# Binder mutations against a DUF4351 domain-containing protein

A glutamine stands out among the mostly nonpolar side chains at the binding site of this target, a DUF4351 domain-containing protein from the Terrabacteria group. The starting design, an 80-residue minibinder with two helices, both packs around it and hydrogen-bonds to it.

Target sequence: MLRDGAQPQVVIRALDMLRQDEKLSDLEPLLAFFASFVLDIPVVQQIMRWDMNVLRESPWYQEILEQGLVEGMEKGMLKGMQQGMLKGMQQGMQQGALRQLLRLVRVRFQIAPPSIQIRLQQLNADQLEQLVDVALAAESLDEFMLQVPASPDNGKH

Starting binder: SKKMIEFIIFILNVLLELAKILRAIYQIEYNRLVKEKEESDDDDDEELKEEINETNIKLGEARFSVIIITKFIKLLKKKM

The two are predicted to dock like this:
């Protein structure tokens, strides 16, 4: 039962427990965010019908995770055709990172003004990744914004 | 409560494994679509281009979600 920790009824119970805890209630929106992103996907729902402890230890599961990573790296690095593919992957990584960081900010601070999206759009995926630690630790949107790199090409004053 | 944080970390670890599977699935699909485009003589297949773009963005979201969940678990463990 606890081995199936991502089952909807288990997640709902955990969210209720977080809501009732005075010190941990701020974690409820974060858990809900992670659960909704992962669990609403049909292929994930299909996988959840399996026993996750048995699945994680199976050679089949380990091979699938390794195969997906290895195929992406080999095809991107070994074939000259892959310069466009690698650049396309980097652009998708940046767009995906931006979407998820903006959702995290909205979950944490309930506010995501358009100016934040504009500033974050100028950052690459590595810079956006560094801001995750800030987004998780900051106590306010203003505190988070202090750590966002300034826009390049600002005029000198 | 330490017991509640441990329970949340357990749930997050399961979600993390599912996100890693999702990342692998989208990576495999992205590679398949790009190979299909390379084997096609039709440079104007806009439906294929759009499918590649959509899959690429979903792959980026899955990769970043793995990063976020991993960092969140680490933060929670420091609070224990």
């Amino acid at each position: 039962m606890l081995r199936d920790g991502a089952q909807p009824q288990v997640v709902i119970r955990a969210l209720d427990m977080l809501r009732q805890d005075e010190k941990l209630s701020d974690l409820e929106p974060l858990l809900a965010f992670f659960a909704s992103f992962v669990l609403d996907i049909p292929v994930v729902q299909q996988i959840m019908r399996w026993d996750m402890n048995v699945l994680r230890e199976s050679p089949w599961y380990q091979e699938i995770l390794e195969q997906g990573l290895v195929e992406g790296m080999e095809k991107g690095m070994l074939k000259g055709m892959q310069q466009g593919m690698l650049k396309g992957m980097q652009q998708g990584m940046q767009q995906g990172a931006l979407r998820q960081l903006l959702r995290l900010v909205r979950v944490r601070f309930q506010i995501a003004p358009p100016s934040i999206q504009i500033r974050l759009q100028q950052l690459n995926a590595d810079q956006l990744e560094q801001l995750v630690d800030v987004a998780l630790a900051a106590e306010s949107l203003d505190e988070f914004m202090l750590q966002v790199p300034a826009s390049p090409d600002n005029g000198k004053h | 409560s330490k017991k509640m944080i441990e329970f949340i970390i357990f749930i997050l670890n399961v979600l993390l494994e599912l996100a890693k599977i999702l990342r692998a699935i989208y990576q495999i699909e992205y590679n398949r679509l790009v190979k299909e485009k390379e084997e096609s003589d039709d440079d104007d297949d806009e439906e294929l281009k759009e499918e590649i773009n959509e899959t690429n963005i979903k792959l980026g979201e899955a990769r970043f979600s793995v990063i976020i969940i991993t960092k969140f678990i680490k933060l929670l463990k420091k609070k224990m």

All structures and outcomes here are computed, and none rests on a measured affinity.

The glutamine is target Q100. The binder's second helix runs past it, meeting target F34, F37 and V132 and forming salt bridges with R99 and D133. The first helix covers a hydrophobic surface that includes target V10, M17, V38 and I41. Each step mutates the current lead, initially the starting binder, and is compared with it.

## Step 1: E61T

E61T is predicted to diminish binding. Binder E61, on the second helix, lies against target F37, G96 and Q100 and forms a salt bridge with R99. Threonine is shorter and uncharged, which may account for the loss, although the variant cannot be placed reliably. The lead keeps E61.

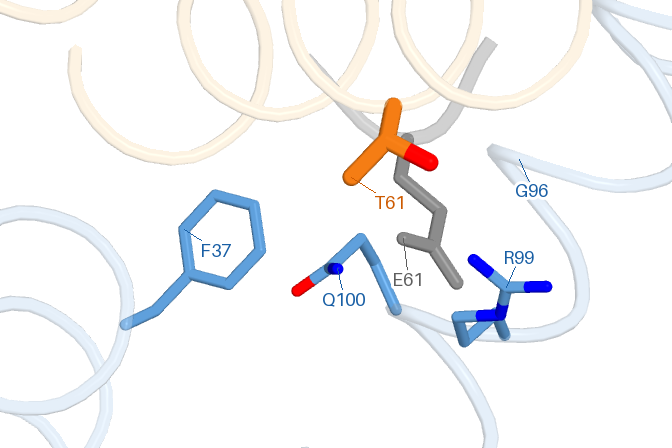
E61T, with the old side chain in gray, the new one in orange, and target F37, G96, R99 and Q100 in blue. These views use one predicted model apiece and draw its polar contacts as dashes; the description keeps to bonds found in a majority of the models.

## Step 2: E17K/N56D

Together, E17K and N56D diminish predicted binding. Binder E17, on the first helix, only grazes target R56 and Y61, while binder N56, on the second, hydrogen-bonds to the backbone of target G88. Lysine reverses a charge near an arginine, and aspartate lacks asparagine's hydrogen-bond donor. Either could matter, but the new contacts are uncertain, and both mutations are dropped.

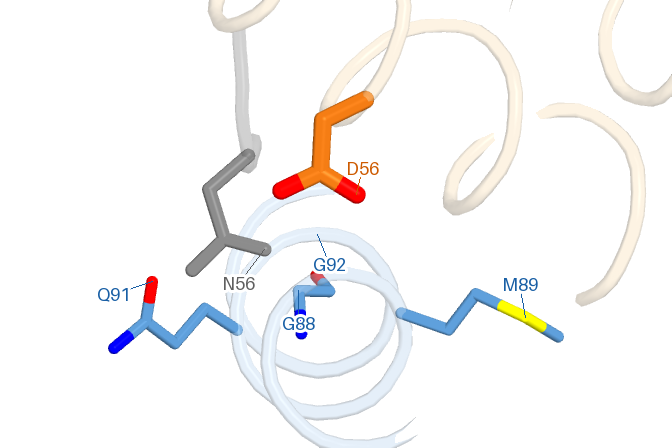
N56D beside target G88, M89, Q91 and G92.

## Step 3: L22D/I57K

The L22D/I57K pair is expected to diminish binding. Binder L22, on the first helix, touches target I41, and binder I57, on the second, rests on target Q95 and R99. No dependable arrangement emerges for the variant. A carboxylate against a nonpolar surface and a lysine beside an arginine are both plausible costs, and neither is carried forward.

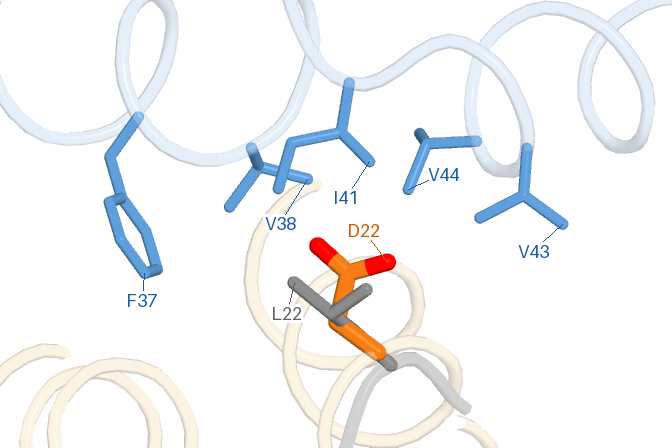
L22D, with the variant superimposed on the earlier design's pose, near target F37, V38, I41, V43 and V44.

## Step 4: L18I

Predicted binding diminishes with L18I. On the first helix, binder L18 fits among target V38, V44 and M48. Isoleucine is similarly hydrophobic but branches closer to the backbone, so the result suggests that shape matters in this patch. Its placement is unresolved, and leucine stays.

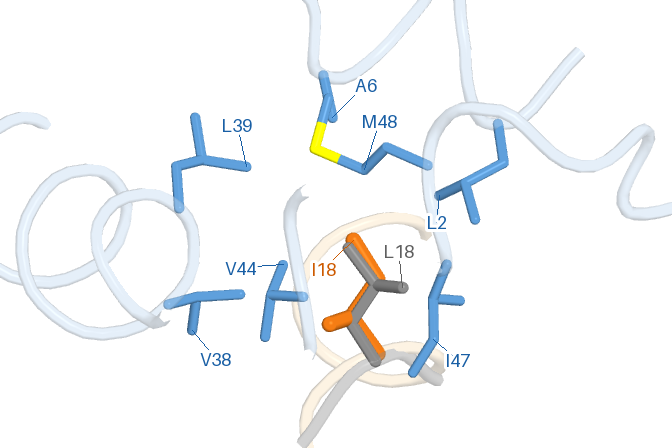
L18I among target residues including V38, V44, I47 and M48.

## Step 5: I67T

I67T diminishes computed binding. Binder I67, on the second helix, leans on target E129. A polar replacement might seem suited to an acidic neighbor, but glutamate also has a hydrocarbon stem, which isoleucine may cover better. The variant's model is too uncertain to confirm this, and I67 is retained.

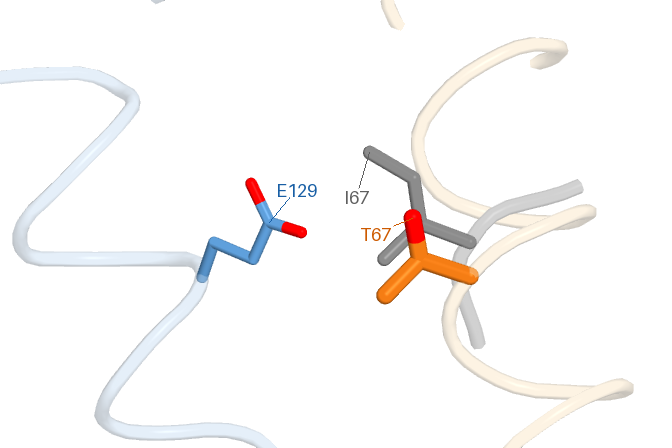
I67T next to target E129.

## Step 6: I11Y

I11Y leaves predicted binding about the same. Binder I11, on the first helix, contacts target V10. Tyrosine adds a bulky ring and a hydroxyl, but without a trustworthy pose the contacts cannot explain why this makes so little difference. The lead is unchanged.

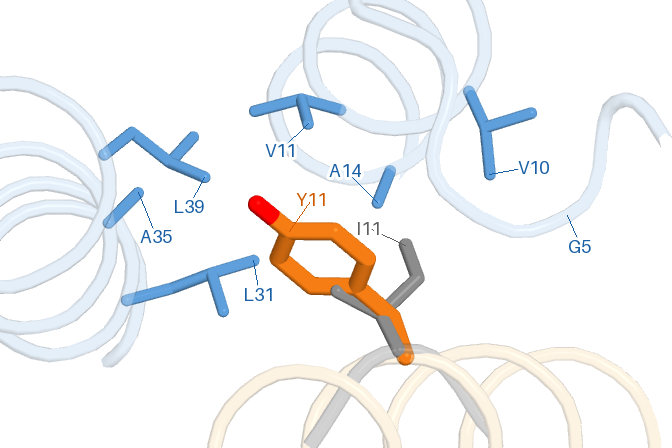
I11Y with nearby target residues, including V10, V11, A14 and L31.

## Step 7: E38S

E38S is predicted to have little effect on binding. Neither residue holds a lasting target contact from this position late in the first helix, which fits the result. Elsewhere, binder F10 picks up target M1 without evident benefit. The mutation is not kept.

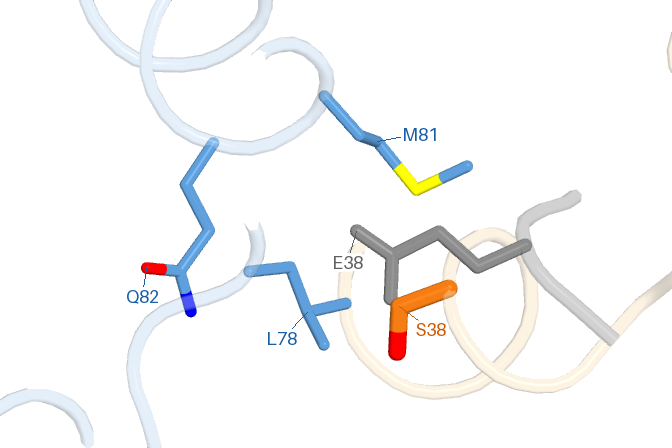
E38S shown with target L78, M81 and Q82.

## Step 8: I68H

With I68H, modelled binding diminishes. Binder I68, on the second helix, sits among target F34, Q100 and V132. Histidine's rigid, polar ring probably suits this largely nonpolar pocket poorly, though where it would settle is unclear. The current lead remains the starting binder.

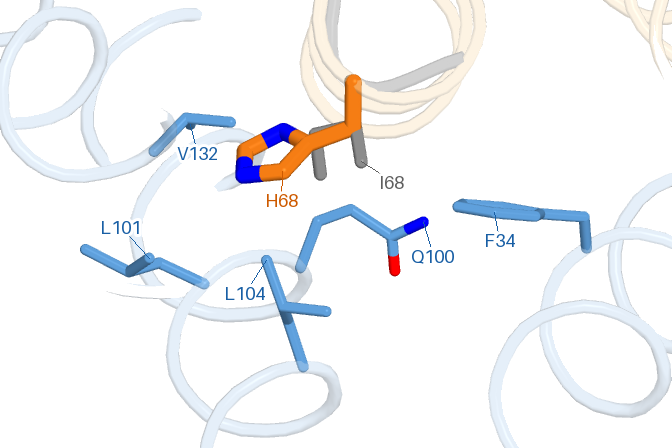
I68H, with the variant overlaid on the earlier design's pose, amid target F34, Q100, L101, L104 and V132.

## Step 9: I11V/F64M

I11V/F64M is predicted to boost binding greatly. Where binder I11 presses on target V10, the smaller valine only brushes target V10, V11, A14 and L31. On the second helix, binder M64 keeps the phenylalanine's contacts with target A97, Q100, L128, E129 and V132 but gives up L101.

Elsewhere, binder R63 gains a salt bridge with target E129, binder E61 adds packing against target R99, and binder V34 reaches target K79. A flexible methionine may let the helix settle better than a rigid ring does, or valine may relieve crowding. Neither mutation is tested alone, so the credit belongs to the pair, which becomes the current lead.

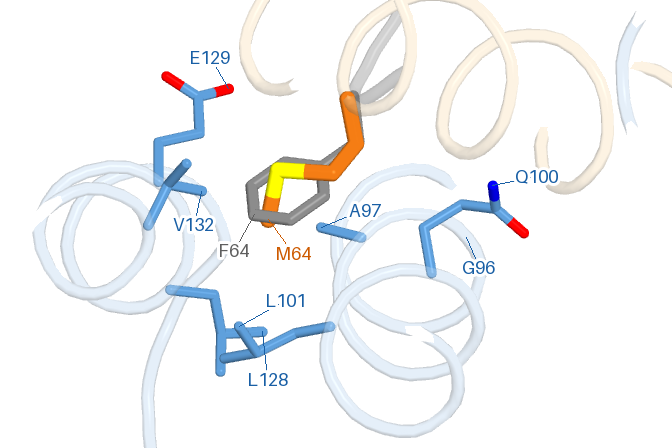
F64M surrounded by target residues including A97, Q100, L101, L128, E129 and V132.

## Step 10: L22A/E61I

Predicted binding diminishes sharply with L22A/E61I. In the lead, binder L22 meets target I41 and V44, while binder E61 lies along target F37, G96, R99 and Q100 and pairs with the charge of R99. Alanine removes hydrophobic bulk, and isoleucine cannot form a salt bridge. The variant has no reliable placement, the two effects cannot be separated, and both mutations are discarded.

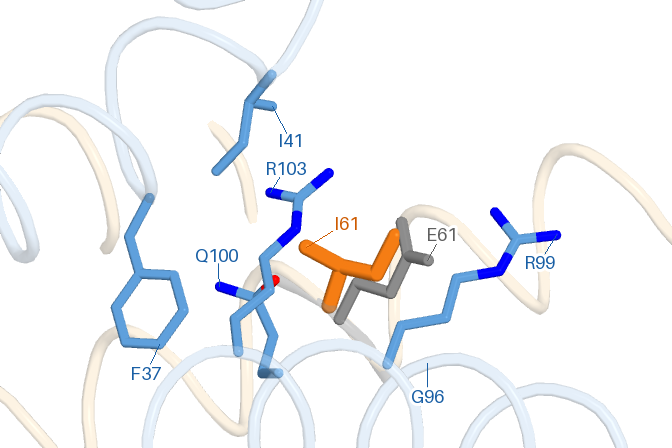
E61I facing target F37, I41, G96, R99, Q100 and R103.

## Step 11: I68M

I68M boosts predicted binding. Methionine preserves the isoleucine's contacts with target F34, Q100, L104 and V132 and extends to L101. Binder E61 also gains a salt bridge with target R103, while binder L12 loses target F34. Taken with the histidine result, this suggests a pocket that prefers a long, flexible, nonpolar side chain. I68M joins the current lead.

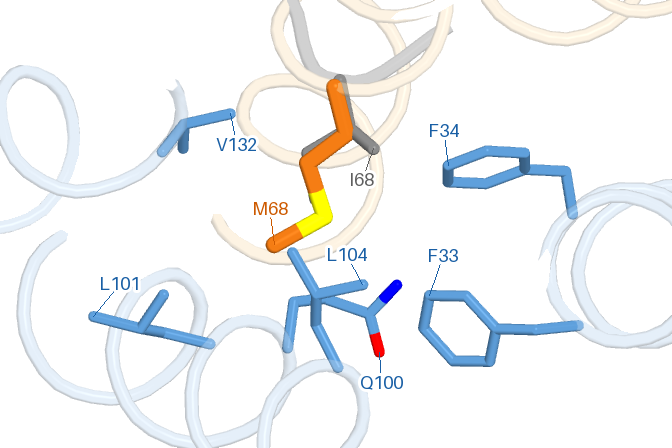
I68M among target F33, F34, Q100, L101, L104 and V132.

## Step 12: E38Q

Computed binding is essentially unchanged by E38Q. Binder E38 now skims target G80 and Q82, whereas glutamine rests against target M85. As with serine, removing the charge here seems to matter little, and the lead keeps E38.

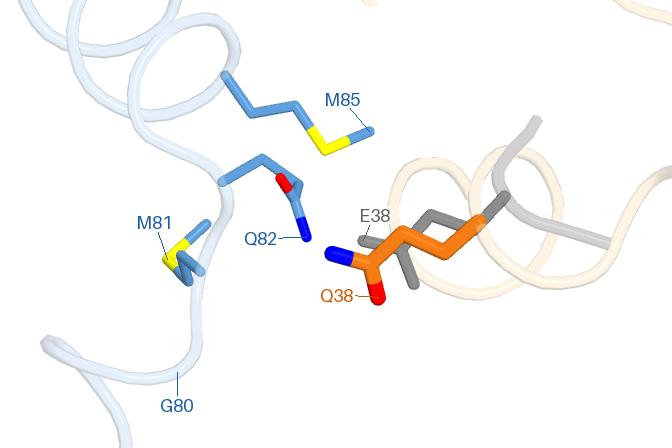
E38Q near target G80, M81, Q82 and M85.

## Step 13: F10Q/I25Y

F10Q/I25Y, both on the first helix, is predicted to be roughly neutral for binding. Binder F10 covers target G5, while glutamine finds no stable partner. Binder Y25 keeps the isoleucine's contact with target V43 and adds W60 and I64, and binder K37 loses target M85. Gains and losses may cancel, or each may be minor. The pair is not adopted.

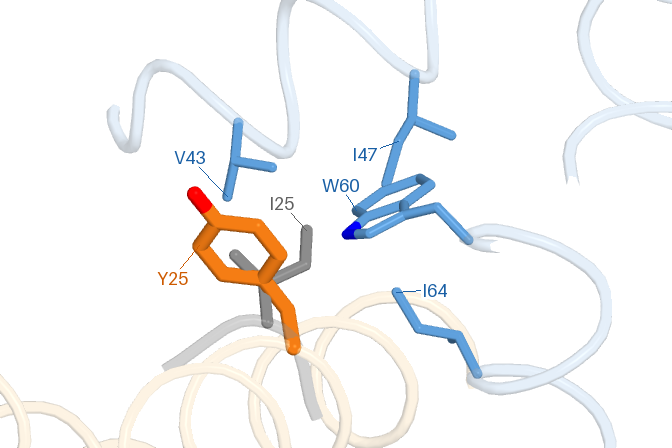
I25Y alongside target V43, I47, W60 and I64.

## Step 14: L22I/N31L

Expected binding holds steady with L22I/N31L. Binder I22 retains target I41 and V44 and adds V38. Farther along the first helix, binder L31 reaches target M77, where asparagine has no consistent contact. Binder K79 also gains target L27, but binder L18 loses target M48. The added hydrophobic contact brings no clear advantage, so the lead stands.

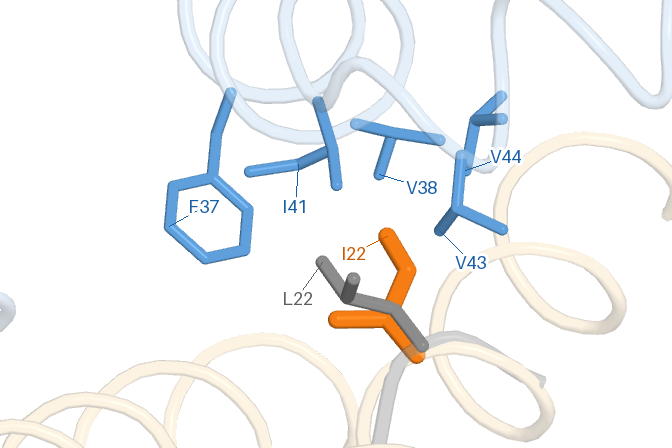
L22I beside target F37, V38, I41, V43 and V44.

## Step 15: N56S

N56S is predicted to boost binding. In the lead, binder N56 hydrogen-bonds to the backbone of target G88 and M89 and touches M89 and G92. Serine keeps only the G92 contact. Binder E38 gains target M85, while binder L22 loses target V44 and binder E61 loses its salt bridge with target R99.

These contacts do not explain the gain, though a small side chain might sit more easily against this glycine-rich stretch of helix. N56S is carried into the current lead.

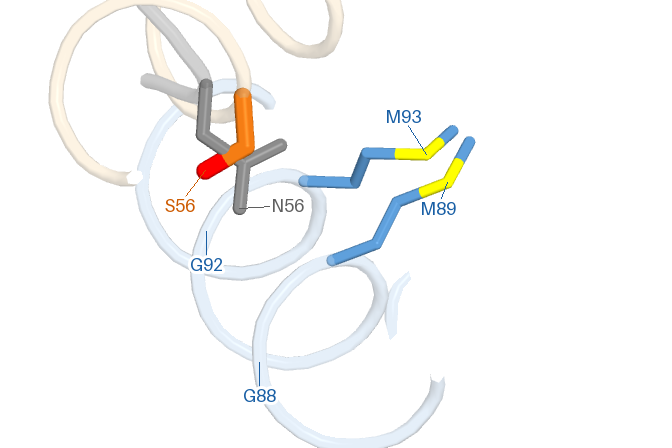
N56S against target G88, M89, G92 and M93.

## Step 16: L22I/L59M

L22I/L59M makes no appreciable difference to predicted binding. Binder I22 adds target V38 and V44 to the leucine's contact with I41. On the second helix, binder M59 meets target M93 just as leucine does, and elsewhere binder F7 loses target R13. Both swaps preserve nonpolar character, which may be why the pair is tolerated. Neither is kept.

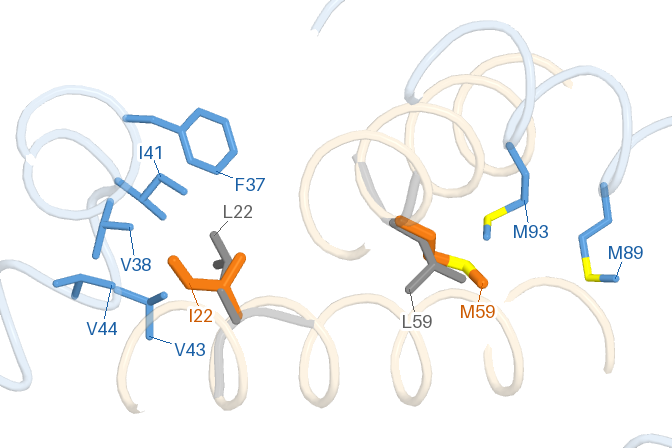
L22I/L59M with target F37, V38, I41, V43, V44, M89 and M93.

## Step 17: K37L

With K37L, modelled binding stays about level. Lysine and leucine both lie against target M85 from this position late in the first helix. The lysine's hydrocarbon chain probably already supplies what leucine offers, and K37 remains.

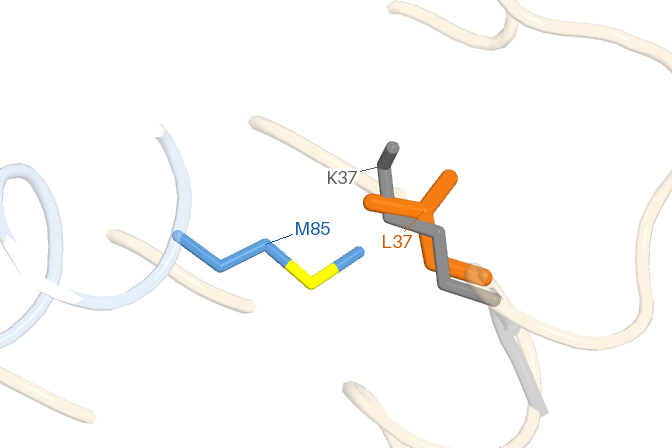
K37L next to target M85.

## Step 18: F72L

F72L is predicted to leave binding much as it is. On the second helix, binder F72 spans target L27, L30 and F34, and leucine holds only L30 and F34. Binder L76 picks up target L27, binder L15 gains target F34, and binder E61 regains its salt bridge with target R99. These shifts may make up for the smaller side chain. The lead keeps F72.

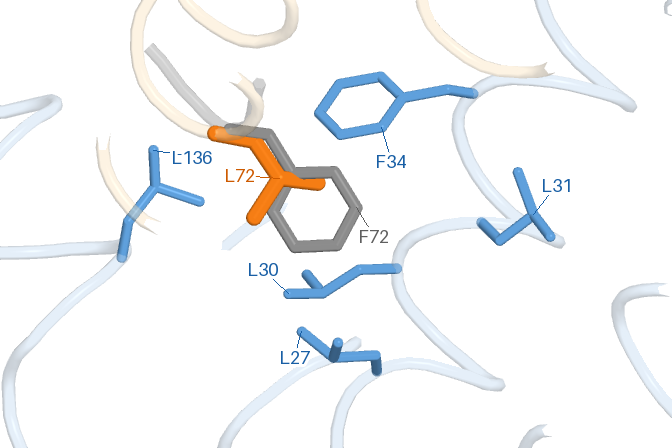
F72L among target L27, L30, L31, F34 and L136.

## The resulting design: I11V/N56S/F64M/I68M

The best design overall is the lead from step 15. Its four mutations together are predicted to boost binding greatly over the start, and its interface is modelled with confidence.

Final binder: SKKMIEFIIFVLNVLLELAKILRAIYQIEYNRLVKEKEESDDDDDEELKEEINETSIKLGEARMSVIMITKFIKLLKKKM

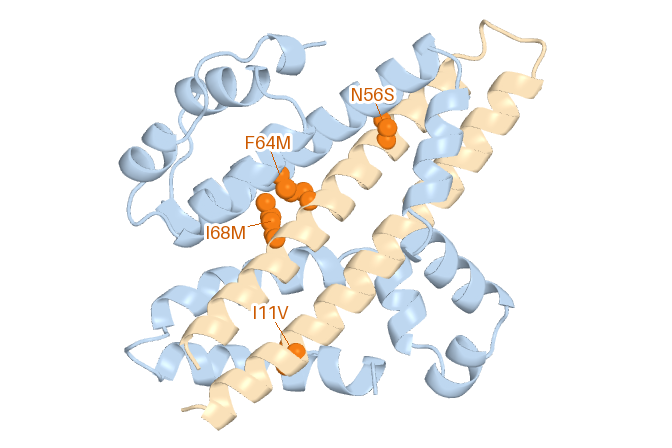
The whole final complex, with the target in pale blue, the binder in pale orange, and the side chains changed by I11V/N56S/F64M/I68M as orange spheres.

## What this target wants from a binder

The predictions favor flexible, nonpolar side chains around target Q100 and V132. Methionine at binder position 68 helps on its own, while methionine at 64 is supported only in combination with valine at 11. Around them, the favored design keeps isoleucine at 67, a hydrogen bond from binder S65 to target Q100, and a small serine at 56 facing target G92.

Charged partners border this core. Binder E61 pairs with target R99 or R103, and both variants that replace it fare worse. In the final model, binder R63 pairs with target D126 and E129, and binder K71 with target D133, though neither is tested by mutation.

On the first helix, the predictions favor leucine at binder position 18 and appear to accept leucine or isoleucine at 22. Aspartate and alanine at 22 are suspect, as are E17K, N56D and I57K, but each occurs only in a double mutant. The substitutions tried at binder positions 10, 25, 31, 37, 38, 59 and 72, some of them in pairs, change little even when they add contacts. The clearest things to avoid, by these predictions, are losing the glutamate at 61, putting polar residues at 67 or 68, and moving the side-chain branch closer to the backbone at 18.